A phenylalanine on the last helix of the site, with a second in the loop just beyond, marked the surface that this 93-residue minibinder faced. The target was an HTH iclR-type domain-containing protein from Lysobacter, or possibly one domain of it. None of these binders was made or assayed, and all structures and effects on binding were computed.

Target sequence: MAGAVMTSDLRRFVVAKIHSVPMLEALLLLRSRDDGWATGELAARLYLPESRVRQLLGELCHERLATMDGDRARYAPTSADVEQIVDALAATYSRHVVAVTELIHSGVGRQARDFADAFVLRRDE

Starting binder: GIELRVRDGGLELELRIDLSDGRVMEQVEKAKNPEEFREKFRLLYVVAYFFLDNPEEYGISKEDAKKLLEEVKKAAKENGLDEDIKEFKEIFD

In silico complex, binder last:
Amino acid sequence: MAGAVMTSDLRRFVVAKIHSVPMLEALLLLRSRDDGWATGELAARLYLPESRVRQLLGELCHERLATMDGDRARYAPTSADVEQIVDALAATYSRHVVAVTELIHSGVGRQARDFADAFVLRRDE
Amino acid sequence: GIELRVRDGGLELELRIDLSDGRVMEQVEKAKNPEEFREKFRLLYVVAYFFLDNPEEYGISKEDAKKLLEEVKKAAKENGLDEDIKEFKEIFD
């Protein structure tokens, strides 16, 4: 029953874009506030070192879910479709934490991204 | 265009993709043993969906991404790997 709570679109988004549970939690905090978060403020809220949070923000920017203006991070989905998927993810995470966490922790997304890095595509950037 | 080949011996994947900017992506993935090959093949299935859902990010046409997914499914049948990708079919459709 727990595995049936996500659409295939949501599962594919999580596998492709969400690298870790802390990354997801940072994303959802950014989503919660229109005027953004200073990096230190976000680090305090997440109970993480600023260096780790800068890494998470780098990942969010790389996946085009956030932008940085100086030290301030803001939620920045590129389209209404992405915004809708993240809304669904927030709702699913709040109700079915284990299902989302297990998908993230499966490691399939990380392994697939590492496999893709072995292709010339990333080096030609 | 897209070419995916599984070399006899069941230990090599060869992938060639003509990118939309005129570059050619080429990769030969070699596995040390059949278990490693199956894992690389499973990951290729996931990568095909990354391309299908994010074609502009990877510089590939959506048409070629669809062809890659079809070629991976075909290769799975031809090489007895359907069971190895079953769980990803359940995740992705």

Each round edited the reference, meaning the best design up to that point, and was compared with it.

## Round 1: F50M/F88I

The F50M/F88I variant showed far poorer predicted binding, and the starting design remained the reference. F50, on the binder's first helix, had lain against target V15, A16, A112 and R113, while F88, on its third helix, had touched V108. The variant could not be placed reliably on the target. Both replacements were hydrophobic, which suggested that at least one position also needed the size or flatness of a ring.

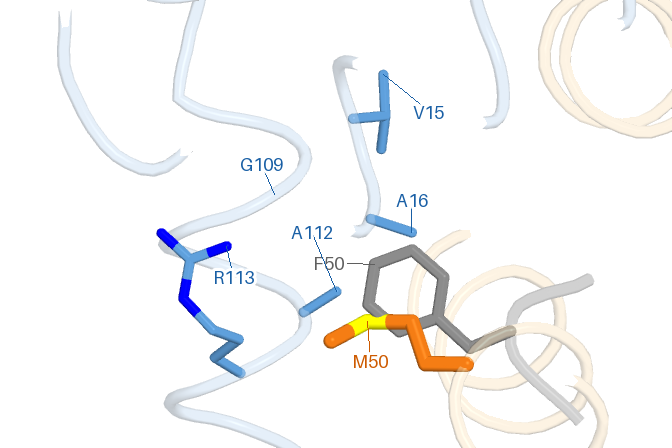
F50M is shown with target V15, A16, A112 and R113, with the old side chain gray, the new one orange and target residues blue. Each close-up shows one of several predicted models, with close polar atoms joined by dashes; some don't hold up in repeat predictions, and the text doesn't count them.

## Round 2: L19F/Y49E

When L19F/Y49E was examined, the result was a predicted loss in binding, and the edits were dropped. On the binder's second strand, F19 reached target L121, which leucine had only grazed. On the first helix, E49 formed a salt bridge with target R12 where tyrosine had rested against it. These apparent gains may have been outweighed by losses elsewhere, including the contacts of binder L43 with target A112 and binder F92 with target V15.

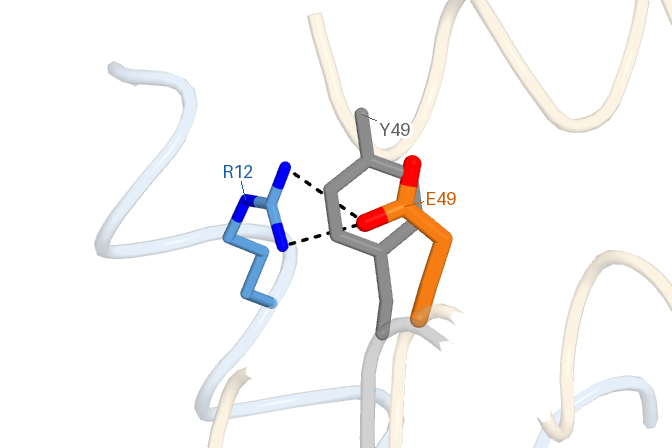
Y49E is shown beside target R12.

## Round 3: R23Y/E29Q

Introducing R23Y/E29Q improved predicted binding, and this variant became the reference. Both positions lay on the binder's third strand. R23 had made no lasting contact, whereas Y23 lay along target L121, R122 and R123. Q29 touched target F115, as glutamate had. Binder R16 also gained a salt bridge to target D124, although M25 and F51 lost their contacts with target L121. A neutral ring plausibly suited this arginine-bearing strand better than another positive charge, but neither edit was tried alone.

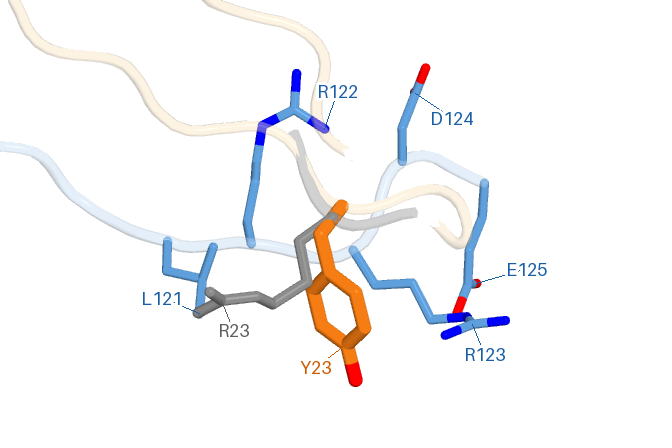
R23Y is shown with the target stretch from L121 to E125.

## Round 4: F50T/F92Y

Edited by F50T/F92Y, the binder was predicted to bind far less strongly, so the reference stood. No dependable complex emerged. Threonine was probably too small to cover the patch that F50 had spanned across two target helices. Binder F92 had touched target R12 and V15 and made a backbone hydrogen bond to R12, and an added hydroxyl may also have fitted poorly there.

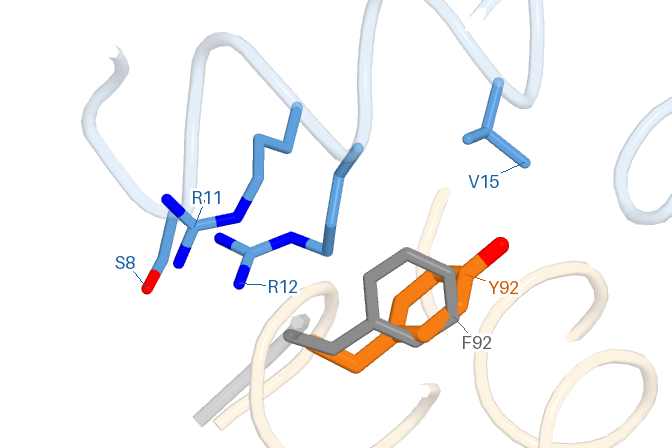
F92Y is shown among target S8, R11, R12 and V15.

## Round 5: V24L/L44M

The V24L/L44M variant showed much weaker computed binding and was set aside. Binder V24 had paired backbone to backbone with target R122 and touched R122 and D124, while L44 on the first helix had met target F115. The variant's position on the target was uncertain. Leucine favors strands less than β-branched valine does, so the pairing may have suffered, though the methionine could equally have been responsible.

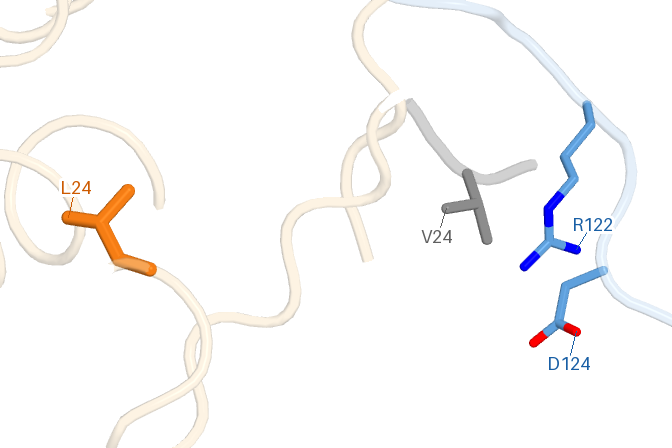
V24L, laid onto the reference pose, is shown with target R122 and D124.

## Round 6: L15N/V46F

For L15N/V46F, the prediction was a large loss in binding relative to the reference, which was retained. L15 on the binder's second strand had touched target F119, and V46 on its first helix had touched target A112. No credible binding mode was found for the variant. Asparagine offered a polar amide to an aromatic ring, and phenylalanine may have been too bulky between the helices; either could have unseated the binder.

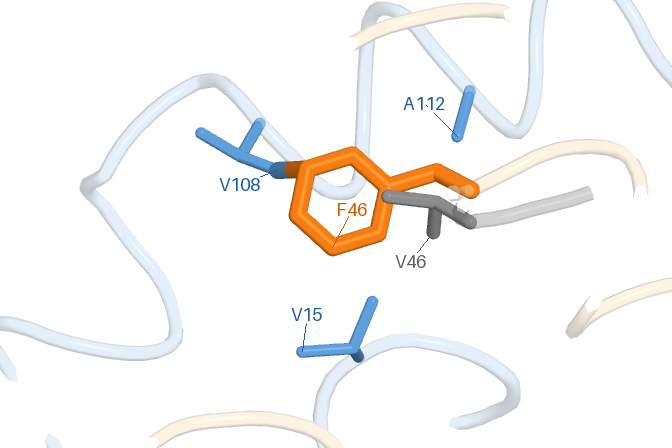
V46F is shown with target V15, V108 and A112.

## Round 7: Y23D/M25V

With Y23D/M25V introduced, predicted binding weakened sharply, and neither edit was kept. D23 exchanged the tyrosine's broad contact with target L121, R122 and R123 for a salt bridge to R123. Binder residue 25 went from touching target F119 to touching R123. Binder D21 also paired with R123, but R16 lost its bridge to target D124 and I17 left target F119. The new charge pairs apparently could not make up for the lost packing.

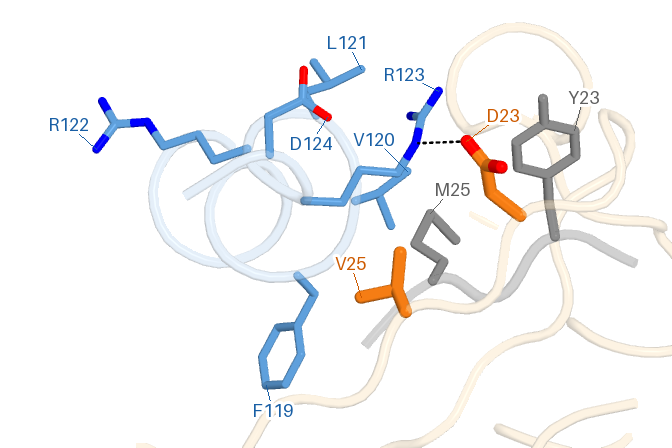
Y23D and M25V are shown along the target stretch from F119 to D124.

## Round 8: V24D/L43M

The binder carrying V24D/L43M was expected to bind far less strongly and was discarded. D24 lost valine's backbone pairing with target R122 and its contact with D124, and the binder shifted on the target. On the first helix, M43 kept leucine's contacts with target Q111 and F115 and added A112. The aspartate was therefore the likelier cause, being a poor strand former and carrying the same charge as target D124.

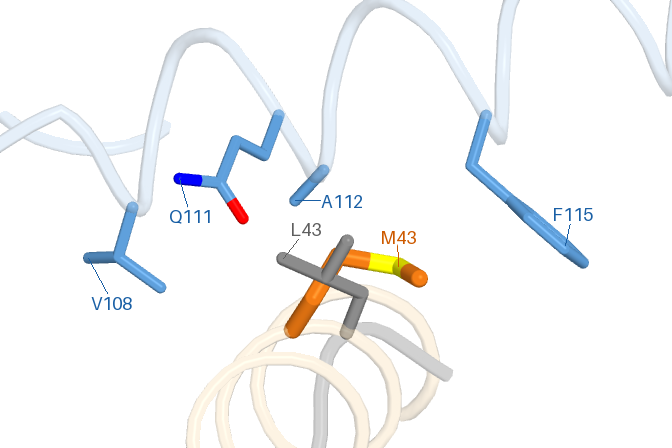
L43M is shown with target V108, Q111, A112 and F115.

## Round 9: Q27N/N54F

The Q27N/N54F variant showed better predicted binding and became the new reference. On the third strand, the shorter N27 kept the hydrogen bond to the backbone of target F115 and stayed against A118 and F119. In the loop after the first helix, F54 gave up a hydrogen bond to target K17 and instead lay against A16 and K17. Covering an alanine and part of a lysine may have been worth more than an exposed hydrogen bond, though the two edits were not separated. Binder L15 also reached target F115.

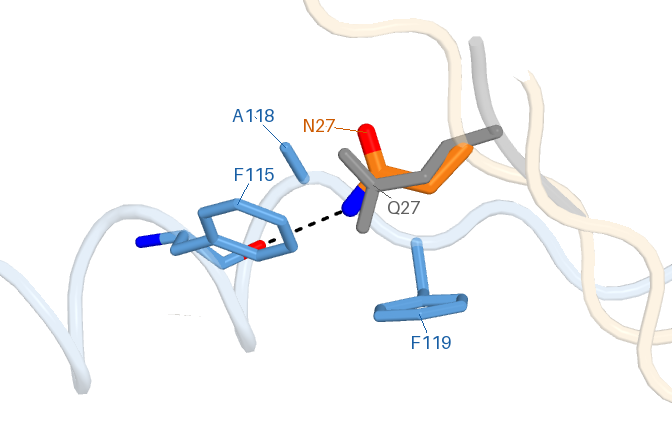
Q27N is shown with target F115, A118 and F119.

## Round 10: V24I/Y58A

Examining V24I/Y58A gave approximate parity in predicted binding, so the reference was unchanged. I24 preserved the backbone pairing with target R122 and the contacts with R122 and D124. Set beside the leucine and aspartate variants, this fitted a preference for a β-branched hydrophobic residue. A58 lost the contact that the binder's loop tyrosine had made with target A116, suggesting that it mattered little, unless the isoleucine compensated.

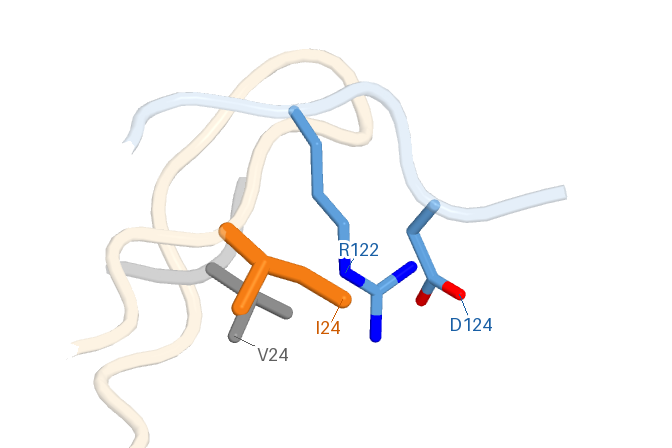
V24I is shown beside target R122 and D124.

## Round 11: L44R/F88Y

Once L44R/F88Y was introduced, modelled binding fell steeply, and the edits were not carried forward. R44 still touched target F115 and Y88 still touched target V108, but both brought polar groups to hydrophobic partners. Binder N27 lost its hydrogen bond to the F115 backbone, and I17 lost target F119. Burying a charge or a hydroxyl may have been costly and disturbed the neighboring contacts.

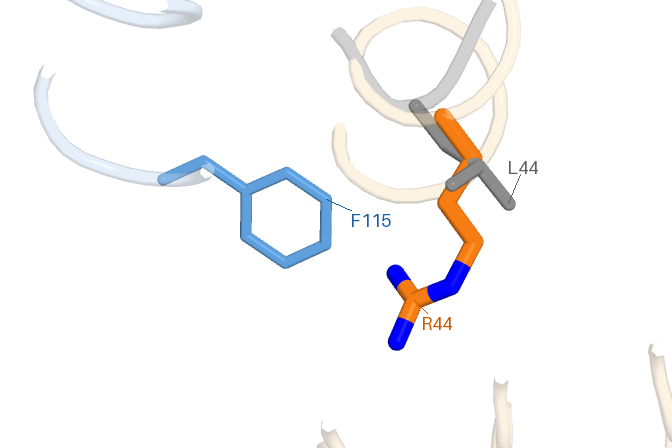
L44R is shown beside target F115.

## Round 12: L44I/I91V

With L44I/I91V, the binder was predicted to bind less strongly, and the reference held. I44 remained against target F115. On the third helix, V91 kept both the backbone hydrogen bond and the packing that isoleucine had made with target R11. The contacts did not clearly explain the loss, although isoleucine's lower helix propensity or valine's smaller surface could have contributed.

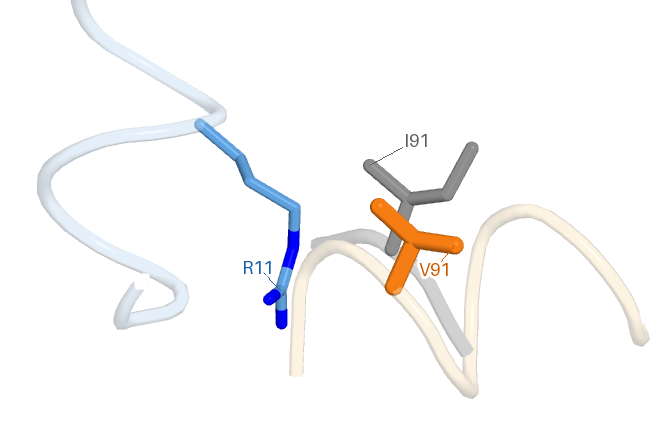
I91V is shown beside target R11.

## Round 13: V46T/I91T

The V46T/I91T variant showed poorer computed binding and was not kept. Binder V46 had touched both target V108 and A112, while T46 touched only A112. T91 stayed against target R11 but lost the backbone hydrogen bond to it. Each edit placed a hydroxyl where there had been only hydrocarbon, which probably made these helical positions less favorable to bury.

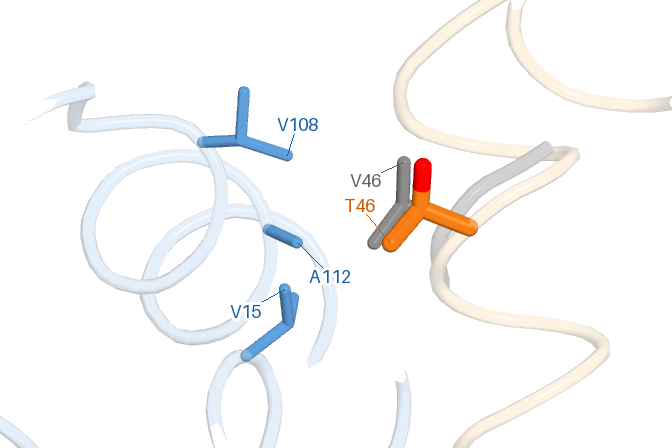
V46T is shown with target V15, V108 and A112.

## Round 14: F92L/D93E

For F92L/D93E, predicted binding came out about level with the reference, which stayed in place. L92 kept the backbone hydrogen bond and the packing with target R12 but no longer reached V15. The binder's terminal residue had only brushed target S8, and as glutamate it brushed R11 too. A ring at position 92 thus seemed dispensable, which pointed tentatively to F50T as the larger problem in round 4.

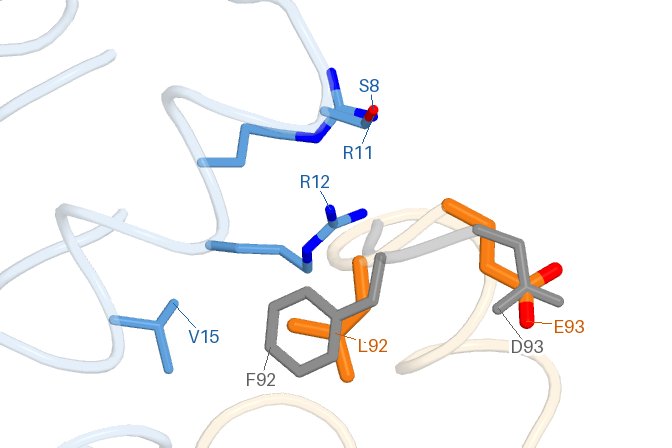
F92L and D93E are shown with target S8, R11, R12 and V15.

## Round 15: R16N/L43F

Introducing R16N/L43F greatly weakened predicted binding, and the variant was dropped. On the binder's second strand, N16 removed a like-charge approach to target R122 but also gave up the salt bridge to D124. F43 touched the same target residues as leucine, Q111, A112 and F115. The lost bridge was the more visible change, although the larger ring may also have crowded the target helix.

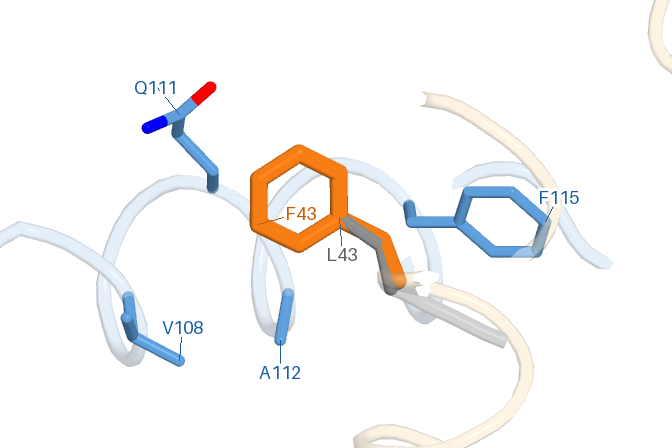
L43F is shown with target V108, Q111, A112 and F115.

## Round 16: Q29W/Y49Q

Edited by Q29W/Y49Q, the binder was expected to bind much less strongly, leaving the reference as it was. W29 reached target F119 as well as F115, and Q49 hydrogen-bonded to target R12 where tyrosine had lain against it. Binder L44 and V47 picked up F119, while I17 lost it and Y23 lost target L121. The bulky indole may have rearranged this packing unfavorably. As in round 2, a polar bond to R12 came with no overall benefit.

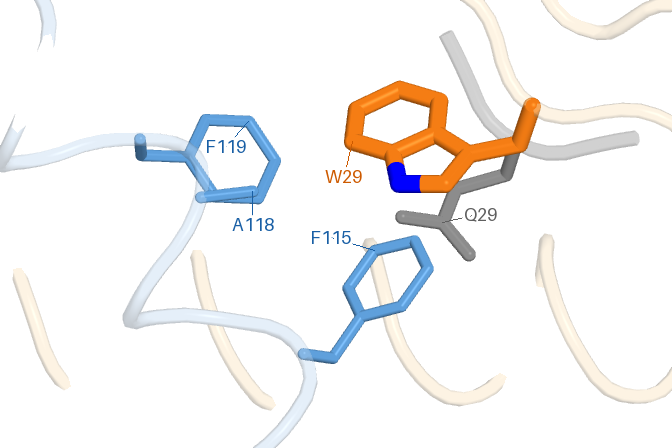
Q29W is shown with target F115, A118 and F119.

## Round 17: F51T/I91T

The F51T/I91T variant showed weaker predicted binding and was set aside. F51, on the binder's first helix, had touched target F119, and threonine made no consistent contact. Binder V47 picked up F119 while I17 lost it. T91 this time kept both its packing and its backbone hydrogen bond with target R11. Losing the aromatic contact was a plausible cause, but I91T had also been present in the loss of round 13.

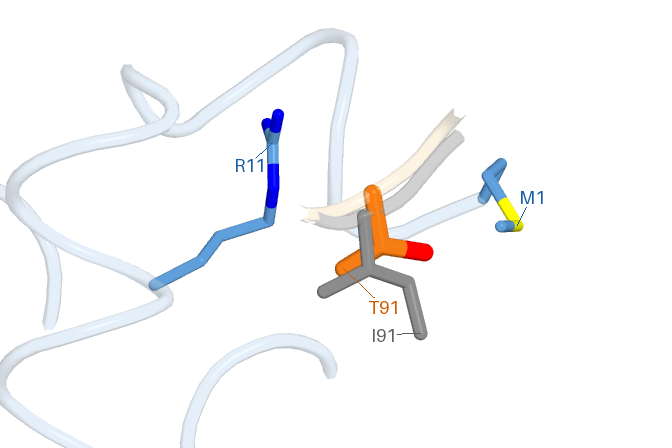
I91T is shown with target M1 and R11.

## Round 18: V46L/K89E

When V46L/K89E was examined, the result was a predicted gain in binding, and it became the reference. L46 kept target A112 and exchanged V108 for V15, so it now bridged two target helices. Leucine's reach and helix propensity may have suited this gap without the bulk of phenylalanine. Binder residue 89 made no lasting contact before or after, though its charge reversal could have helped near an arginine-rich surface. Binder L15 lost target F115, as it had in many weaker variants, so that contact probably counted for little.

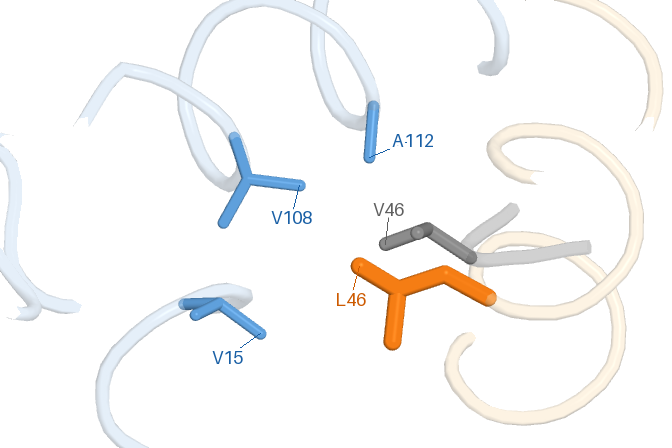
V46L is shown with target V15, V108 and A112.

## Round 19: E26M/L43R

With E26M/L43R introduced, predicted binding dropped far below the reference, and the edits were discarded. On the third strand, M26 kept the backbone pairing with target V120 and still lay against R122, but lost glutamate's salt bridge to that arginine. R43 touched target Q111 and F115 where leucine had touched Q111 and A112. Removing an acid and adding a base both probably worked against binding to this positively charged site.

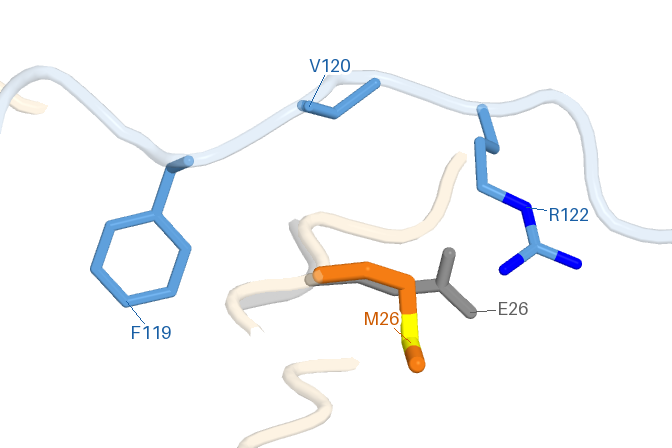
E26M is shown with target F119, V120 and R122.

## The final design and its site

The best design overall came from round 18 and carried R23Y/Q27N/E29Q/V46L/N54F/K89E. It was predicted to bind far better than the starting design, with a confidently modelled interface.

Final binder: GIELRVRDGGLELELRIDLSDGYVMENVQKAKNPEEFREKFRLLYLVAYFFLDFPEEYGISKEDAKKLLEEVKKAAKENGLDEDIKEFEEIFD

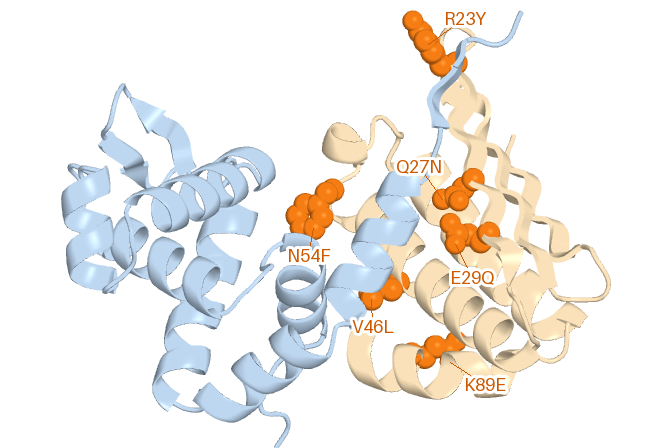
The whole final complex is shown with the target pale blue, the binder pale orange and the side chains that differ from the start as orange spheres.

Because edits always came in pairs, preferences at single positions remained inferences. On the target's helices, the predictions favored a hydrophobic binder face, with aromatic F50 over target V15, A16, A112 and R113, and leucines at 43, 44 and 46 against the helix bearing A112 and F115. They also favored binder F54 over target A16 and K17, F88 against V108, and Y49 and I91 against R12 and R11. Binder L15, I17, M25 and F51 supplied hydrophobic surface around target F119, with a small amide at 27 bonding to the F115 backbone.

Along the target's terminal strand, the predictions favored backbone pairing from binder positions 24 and 26, with valine or isoleucine at 24 and tyrosine at 23. They also favored keeping the salt bridges from binder E26 to target R122 and from binder R16 to target D124. Binder positions 58 and 92 appeared more tolerant. The predictions went against polar or charged groups in the hydrophobic face, large rings at 29, 43 or 46, and trading broad packing for a single salt bridge.